# Reading a minibinder's interface with an HTH OST-type domain

The target is an HTH OST-type domain-containing protein from Gammaproteobacteria: MDKESEKEAPIQKDTKNIKSDTRLMNLLRQAVEAVEDDEGWAMLGPIGTHISNHASFDQRNYGFKKLSDLFQAIDLFEMKKTNGSVLWVRDKKKAKQIGKLK

The starting design is a 76-residue minibinder: SEEELERAYAQAMKYMAIGDPRIEPEELEVTDEERRELARLILEGLRRGPYTREEKRRIQEIYLRIAERYERRLRQ

Co-folded model of the target and the binder:
């Protein structure tokens, strides 16, 4: 009677499929934009709050336990950490635009 | 209403754990003042549309204060 449950392994193939999911990409970009500062950086906590209040979204449906892991898997976003534990996300498209203006 | 504010705060704190959803909201020390102000800012933004620059700054300030408090505890 023992069914071996499939282990929750990293989902490598799905990261490429995730980037092609236009609705997801728009949701993530809109969330970052809604709470970003003048430099384009948005704190991960407020990003998650925005998503939770505007969409039925769960990163586990895409194979990620943490929201930070989802953003790290998508190469359209860059991340940094400040104060030892505060994570920030910036849309690379925005970073390129800011760099052009300088 | 206070009940709307409390619901908005509870929902927001679901993802408020310091950049890591594995840290539960109950692990964070949040003052009553911080709780109320954050809930109002979030609820007002949802009702009116995009946050103003000042609202974004205030949300960020509150979040960083909570994060600093948590990190100070970890260092002890």
């Amino acid at each position: 009677m023992d069914k071996e449950s499939e282990k929750e392994a990293p989902i490598q193939k799905d990261t490429k499929n995730i980037k092609s999911d236009t609705r997801l990409m728009n949701l993530l970009r809109q969330a970052v934009e809604a709470v970003e500062d003048d430099e384009g950086w948005a704190m991960l906590g407020p990003i998650g709050t925005h998503i939770s209040n505007h969409a039925s979204f769960d990163q586990r449906n895409y194979g990620f336990k943490k929201l930070s892991d989802l953003f790290q898997a998508i190469d359209l976003f860059e991340m940094k950490k400040t104060n030892g534990s505060v994570l920030w996300v910036r849309d690379k498209k925005k970073a390129k635009q800011i760099g052009k203006l300088k | 209403s206070e009940e709307e504010l409390e619901r908005a705060y509870a929902q927001a704190m679901k993802y408020m754990a310091i950049g890591d959803p594995r840290i539960e909201p109950e692990e964070l020390e949040v003052t009553d003042e911080e709780r109320r102000e954050l809930a109002r800012l979030i609820l007002e933004g949802l009702r009116r549309g995009p946050y103003t620059r000042e609202e974004k700054r205030r949300i960020q300030e509150i979040y960083l204060r909570i994060a600093e408090r948590y990190e100070r505890r970890l260092r002890q």

The site spans a helical target surface running from Gly45 to Asn53, a patch around Val35, Asp38 and Met43, and a strand and loop from Asn83 to Trp88. The binder approaches it with three helices and their connecting loops.

All structures here are computed, and whether a swap strengthens, weakens or preserves binding is a prediction, not a measurement. Each trial alters the current lead, the best design so far, and swaps always refer to the binder.

## Helix 1 and its neighbors on helix 3

Trial 1. Does p.Tyr15Trp + p.Leu64Ile represent an improvement in binding to the target?

Result: No; predicted binding is neither better nor worse. Tyr15 on helix 1 originally rests against target Gly48, and Leu64 on helix 3 against target Met43 and Val86. The variant cannot be placed reliably, so the tie is weak evidence that a larger ring or different branching fits. The starting design stays.

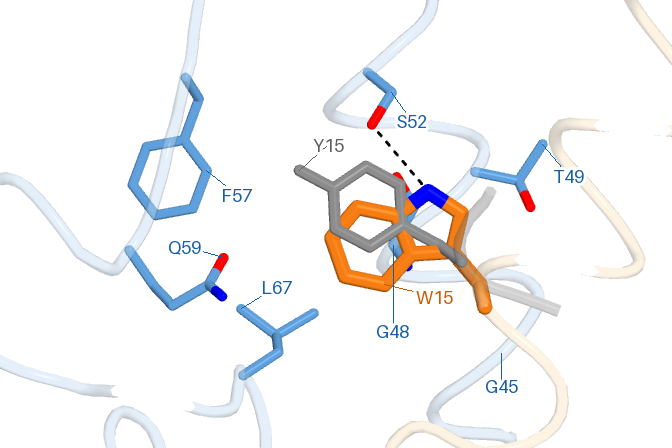
The p.Tyr15Trp swap near target Gly48, Ser52 and Leu67, with the old side chain gray, the new one orange and target residues blue. These views use one predicted model apiece and draw its polar contacts as dashes; the text goes by what most predictions agree on, which may be fewer bonds.

Trial 2. Would p.Ala8Leu + p.Ile18Glu bind the target more weakly than the current lead, or more strongly?

Result: More strongly, by prediction. On helix 1, Ile18 lies against target Ser85 and Val86, whereas Glu18 settles among target Leu44, Lys66 and Leu67, hydrogen bonding to the Leu67 and Ser68 backbone and the Ser68 side chain. A carboxylate suits backbone NH groups and a nearby lysine. Leu8 only grazes target Thr49 and Asn53, while binder Gln11 and Gly19 gain hydrogen bonds to target Asn53 and Lys81, respectively. Glu18 looks the likelier contributor, but is not tested alone. Both swaps carry forward.

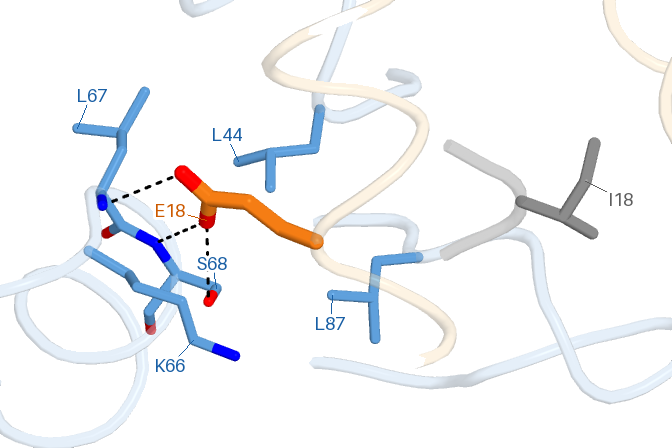
The p.Ile18Glu swap beside target Leu44, Lys66, Leu67 and Ser68, with the old binder overlaid on the new pose.

Trial 3. Is it correct to say that p.Glu18Arg + p.Gln60Phe outperforms the current lead?

Result: Incorrect; it is predicted to underperform badly. No dependable pose emerges. Arginine cannot accept Glu18's hydrogen bonds and would bring positive charge toward target Lys66, a plausible cause. Phenylalanine also replaces helix 3's Gln60, which touches target Met43 and Trp88, so the blame is unresolved. Both swaps are dropped.

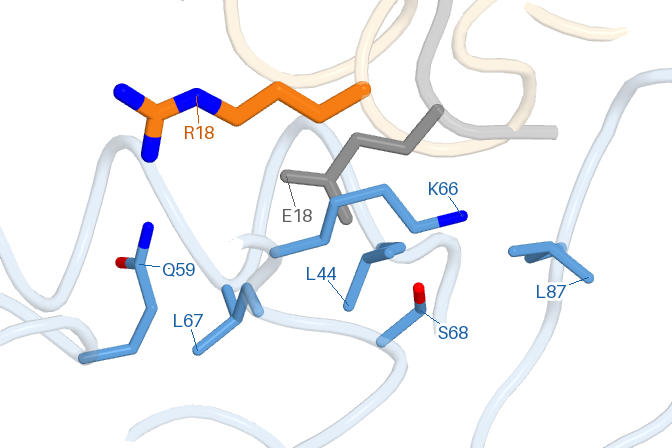
The p.Glu18Arg swap with target Lys66, Leu67 and Ser68.

Trial 4. For binding to the target, is p.Met16Tyr + p.Gln60Trp an upgrade or a downgrade?

Result: A large predicted upgrade. Met16 on helix 1 hardly reaches target Gly45 and Ser85; Tyr16 lies against target Ser85 and Val86 and hydrogen bonds to Ser85. Trp60 keeps glutamine's contact with target Met43 but trades Trp88 for Asp37. Both rings offer broad packing surfaces, and either could contribute. This becomes the current lead.

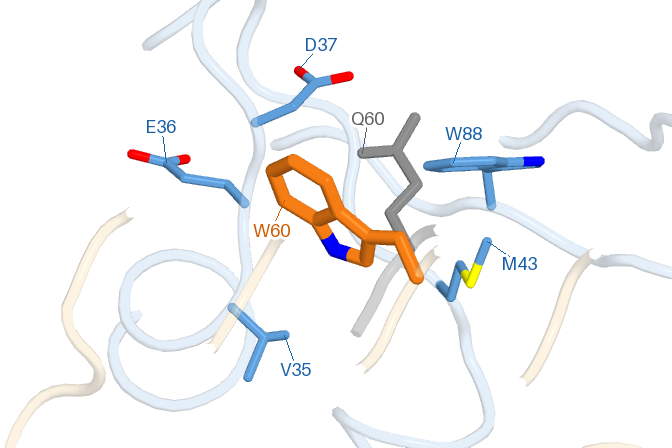
The p.Gln60Trp swap near target Asp37, Met43 and Trp88.

## The central surface and its rim

Trial 5. Does p.Ala12Ile + p.Tyr63Glu enhance binding to the target?

Result: No, it sharply reduces predicted binding. In the current lead, helix 3's Tyr63 covers target Met43, Gly45 and Pro46, while helix 1's Ala12 skims target Gly45 and Thr49. The variant has no trustworthy placement. Glutamate probably suits that nonpolar patch poorly, and isoleucine may crowd it. Neither is kept.

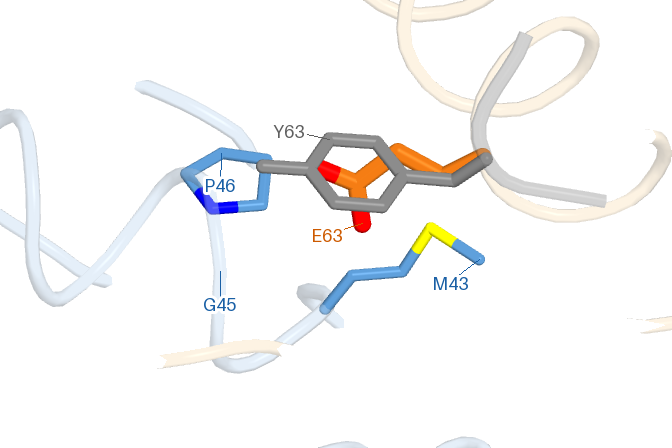
The p.Tyr63Glu swap with target Met43, Gly45 and Pro46.

Trial 6. Does p.Leu46Ile + p.Tyr51Phe bind the target more tightly than the current lead?

Result: No; modelled binding is much weaker. Leu46 on helix 2 meets target Asn53 and His54, but Ile46 reaches only Asn53. In the following loop, Phe51 touches target Val35 just as tyrosine does. These small contact changes do not explain so large a loss. The current lead stands.

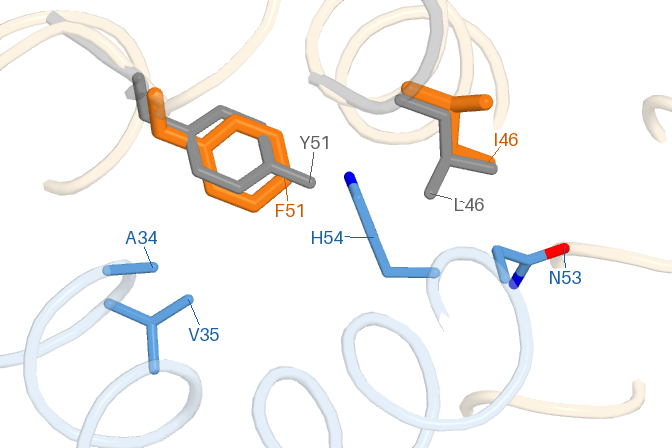
The p.Leu46Ile and p.Tyr51Phe swaps near target Ala34, Val35, Asn53 and His54.

Trial 7. Does p.Leu8His + p.Glu71Asn represent an improvement in binding?

Result: No, a large predicted regression. His8 and helix 3's Asn71 turn glancing contacts into hydrogen bonds, to target Asn53 and the Asn83 backbone respectively. However, binder Arg7 and Gln11 lose their bonds to target Asn53, Gln11 switching to Ser52, and binder Leu46 leaves target His54. The new bonds may come at the expense of a better arrangement. The pair is discarded.

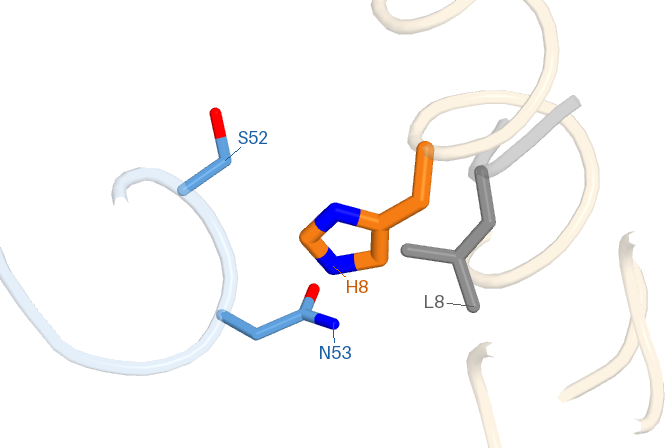
The p.Leu8His swap beside target Ser52 and Asn53.

Trial 8. Would p.Ala39Gly + p.Trp60Gln bind more weakly than the current lead, or more strongly?

Result: Probably neither; the predictions are roughly equal. Position 39 on helix 2 makes no lasting target contact either way. Gln60 keeps target Met43 and returns from Asp37 to Trp88. Tryptophan thus seems dispensable, which suggests that Tyr16 supplies much of the gain in trial 4. The current lead retains Ala39 and Trp60.

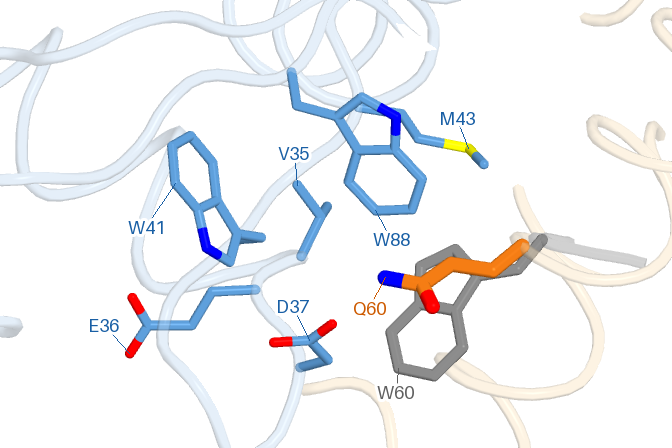
The p.Trp60Gln swap near target Asp37, Met43 and Trp88.

## Facing target Gly45 and Leu67

Trial 9. Is it correct to say that p.Tyr15Asn + p.Tyr63Ser outperforms the current lead?

Result: Incorrect; it falls far short in the prediction. Tyr15 spreads over target Gly45, Gly48 and Leu67 and hydrogen bonds to Ser52, while Tyr63 covers target Met43, Gly45 and Pro46. Glycines leave a helix surface open to a flat ring, and small polar replacements probably cannot fill that space. The variant's pose is uncertain, and both tyrosines stay.

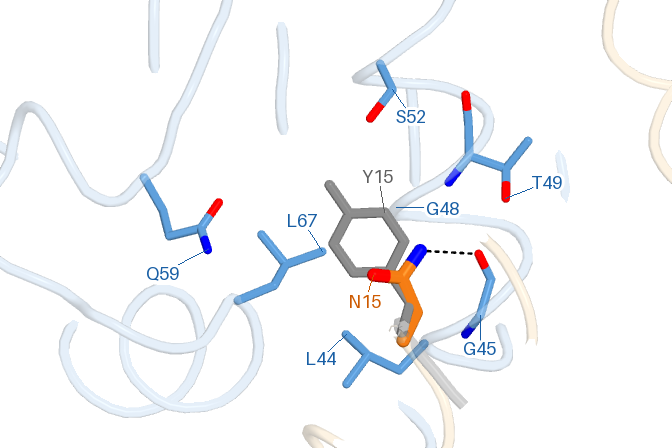
The p.Tyr15Asn swap with target Gly45, Gly48, Ser52 and Leu67.

Trial 10. Is p.Glu18Asp + p.Tyr63Glu an upgrade or a downgrade?

Result: A steep predicted downgrade. Again there is no reliable pose. Aspartate keeps the charge but may be too short to reach the backbone of target Leu67 and Ser68. Since p.Tyr63Glu also appears in trial 5, losing the ring over target Met43 and Pro46 could be enough to explain this. Neither swap survives.

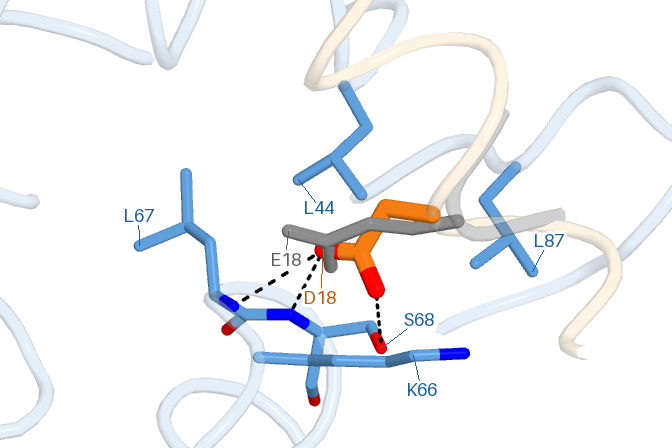
The p.Glu18Asp swap beside target Lys66, Leu67 and Ser68.

Trial 11. Does p.Ala12Asn + p.Pro50Lys enhance binding to the target?

Result: Yes, it enhances predicted binding. Where alanine makes only fleeting contact, Asn12 nestles against target Gly45 and hydrogen bonds to its backbone, a natural role for a short amide. In the binder's loop, Pro50 has no steady partner and Lys50 just brushes target Glu33 and Ala34. Neighboring Tyr51 gains a backbone hydrogen bond with target Ala34, perhaps because removing proline frees the loop. Binder Leu46 adds target Thr49 and His50, though Tyr63 loses target Gly45. The swaps share the credit and form the new current lead.

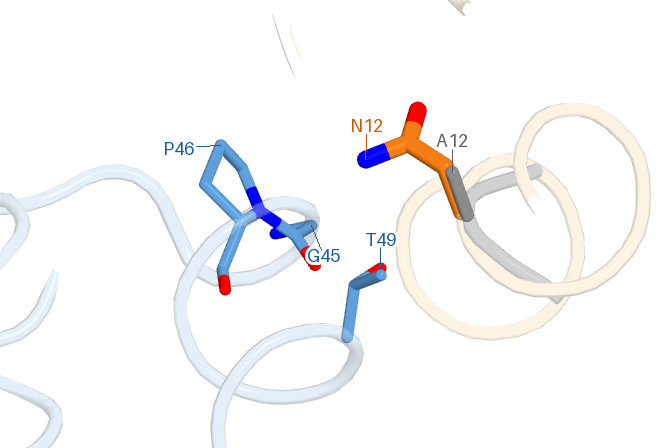
The p.Ala12Asn swap near target Gly45, Pro46 and Thr49.

## Around the target's strand and Met43

Trial 12. Does p.Tyr63Asn + p.Glu71Gln bind more tightly than the current lead?

Result: No; binding is expected to be weaker. Tyr63 spans target Met43, Pro46 and Val86, whereas Asn63 keeps only Met43, and binder Asn12 loses its bond to target Gly45. Gln71 goes beyond glutamate's faint touch on target Gly84, adding a hydrogen bond to the Asn83 backbone. That edge contact apparently cannot repay the central losses. The current lead is unchanged.

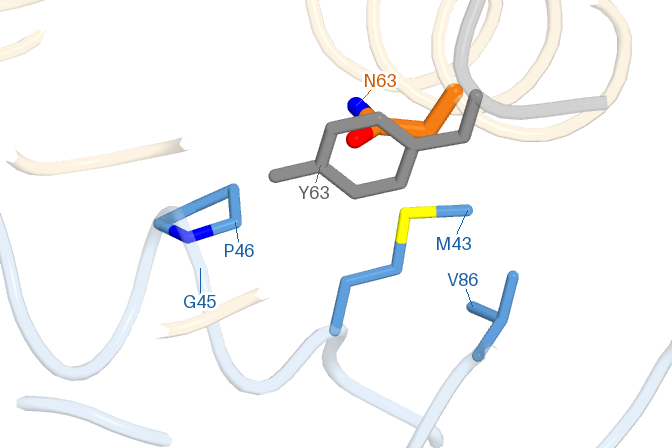
The p.Tyr63Asn swap with target Met43, Pro46 and Val86.

Trial 13. Does p.Tyr16Glu + p.Asp20Glu represent an improvement in binding?

Result: No, a severe regression in the model. Tyr16's hydrogen bond to target Ser85 disappears, and Glu16 merely grazes target Gly45. Loop residue 20 loses its light touch on target Ser85, and the whole binder shifts. This fits a positioning role for Tyr16, without isolating it. Both swaps are rejected.

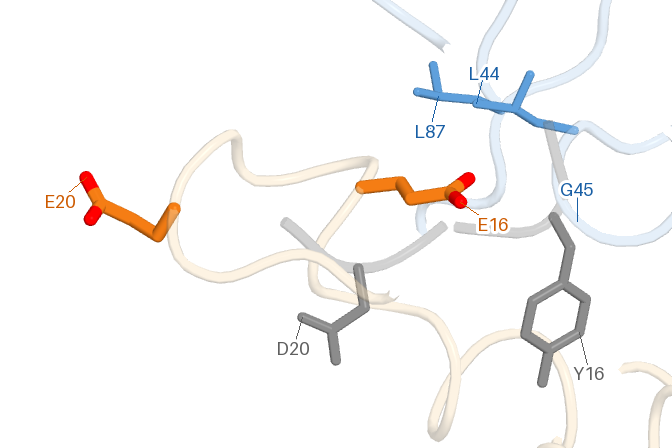
The p.Tyr16Glu and p.Asp20Glu swaps near target Leu44, Gly45 and Leu87, with the old binder overlaid on the new pose.

Trial 14. Would p.Arg7Lys + p.Ile59Val bind more weakly than the current lead, or more strongly?

Result: Probably neither; computed binding is about equal. On helix 1, Lys7 gives up arginine's hydrogen bond to target Asn53. On helix 3, the smaller Val59 keeps target Met43 but no longer reaches Pro46. Both lost contacts appear expendable, but the current lead stays.

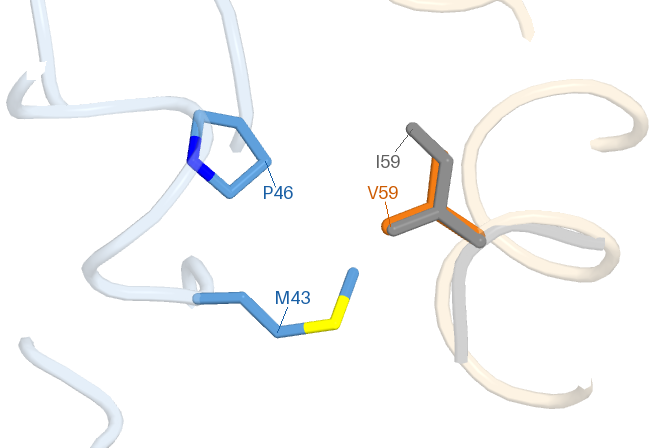
The p.Ile59Val swap beside target Met43 and Pro46.

## Polar anchors and the length of helix 3

Trial 15. Is it correct to say that p.Tyr15Phe + p.Glu18Ile outperforms the current lead?

Result: Incorrect; it is predicted to do far worse. Phe15 lacks the hydroxyl that bonds to target Ser52 and only skims target Thr49. Ile18 abandons the target's Leu67 and Ser68 for Ser85 and a backbone bond with Leu87. The binder shifts, and its Arg7, Gln11 and Asn12 lose their hydrogen bonds to the target. The polar tips at 15 and 18 probably help fix helix 1 in place, and both are retained.

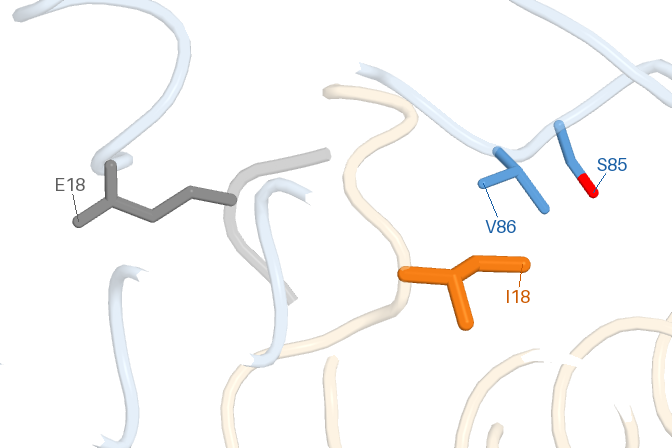
The p.Glu18Ile swap near target Ser85 and Val86, with the old binder overlaid on the new pose.

Trial 16. Is p.Lys56Ser + p.Ala67Gly an upgrade or a downgrade?

Result: Neither; a sideways move by prediction. On helix 3, Ser56 loses lysine's hydrogen bond to the target Glu36 backbone, but binder Lys50 takes up that role, perhaps compensating. Position 67 only brushes the target's Asn83 to Ser85 stretch with either residue. The swaps are not adopted.

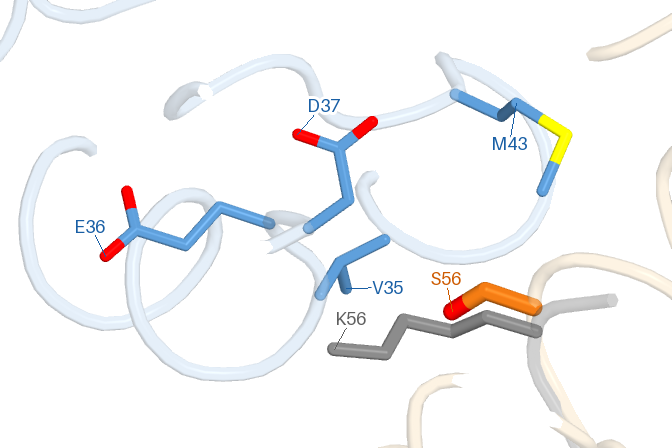
The p.Lys56Ser swap with target Val35, Glu36 and Met43.

Trial 17. Does p.Tyr63Asp + p.Glu71Leu enhance binding to the target?

Result: No, it greatly reduces predicted binding. Asp63 holds none of tyrosine's contacts with target Met43, Pro46 and Val86, and Leu71 loses glutamate's slight touch on target Gly84. Binder Asn12 also detaches from target Gly45. A short, charged side chain at this nonpolar patch is the likelier cause. The current lead stands.

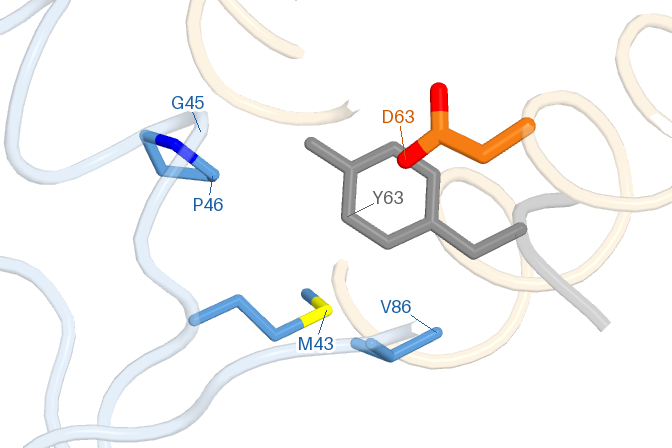
The p.Tyr63Asp swap near target Met43, Pro46 and Val86.

## What this target wants

The best design comes from trial 11 and carries p.Ala8Leu + p.Ala12Asn + p.Met16Tyr + p.Ile18Glu + p.Pro50Lys + p.Gln60Trp. It is predicted to bind far better than the start, with a confidently modelled interface.

Its sequence is: SEEELERLYAQNMKYYAEGDPRIEPEELEVTDEERRELARLILEGLRRGKYTREEKRRIWEIYLRIAERYERRLRQ

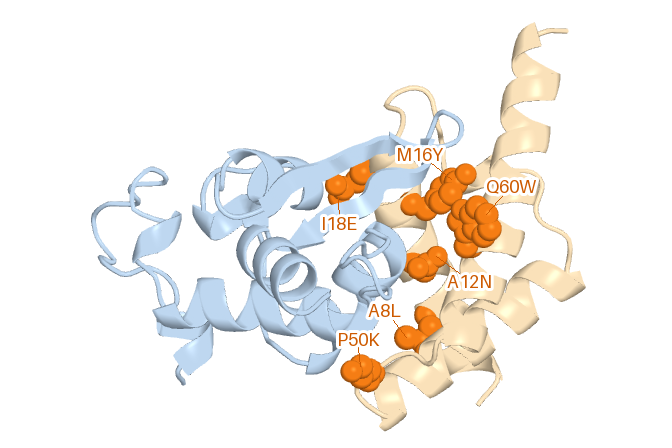
The final complex, with the target pale blue, the binder pale orange and side chains that differ from the start as orange spheres.

The predictions favor a helix 1 that combines packing with well-placed polar groups: Glu18 reaching target Leu67 and Ser68, Tyr15 lying over target Gly48 and bonding to Ser52, Tyr16 bonding to target Ser85, and Asn12 meeting the target Gly45 backbone. On helix 3 they favor a broad ring, Tyr63, over target Met43, Pro46 and Val86. Binder Leu46 and Tyr51 seem worth keeping, while positions 7, 56, 59 and 60 tolerate the replacements tried.

Because swaps come in pairs, individual roles remain inferences. Still, the predictions argue against small polar or acidic residues at binder position 63, against stripping the polar tips from 15 and 18, against positive charge near target Lys66, and against trading central contacts for a hydrogen bond at the rim.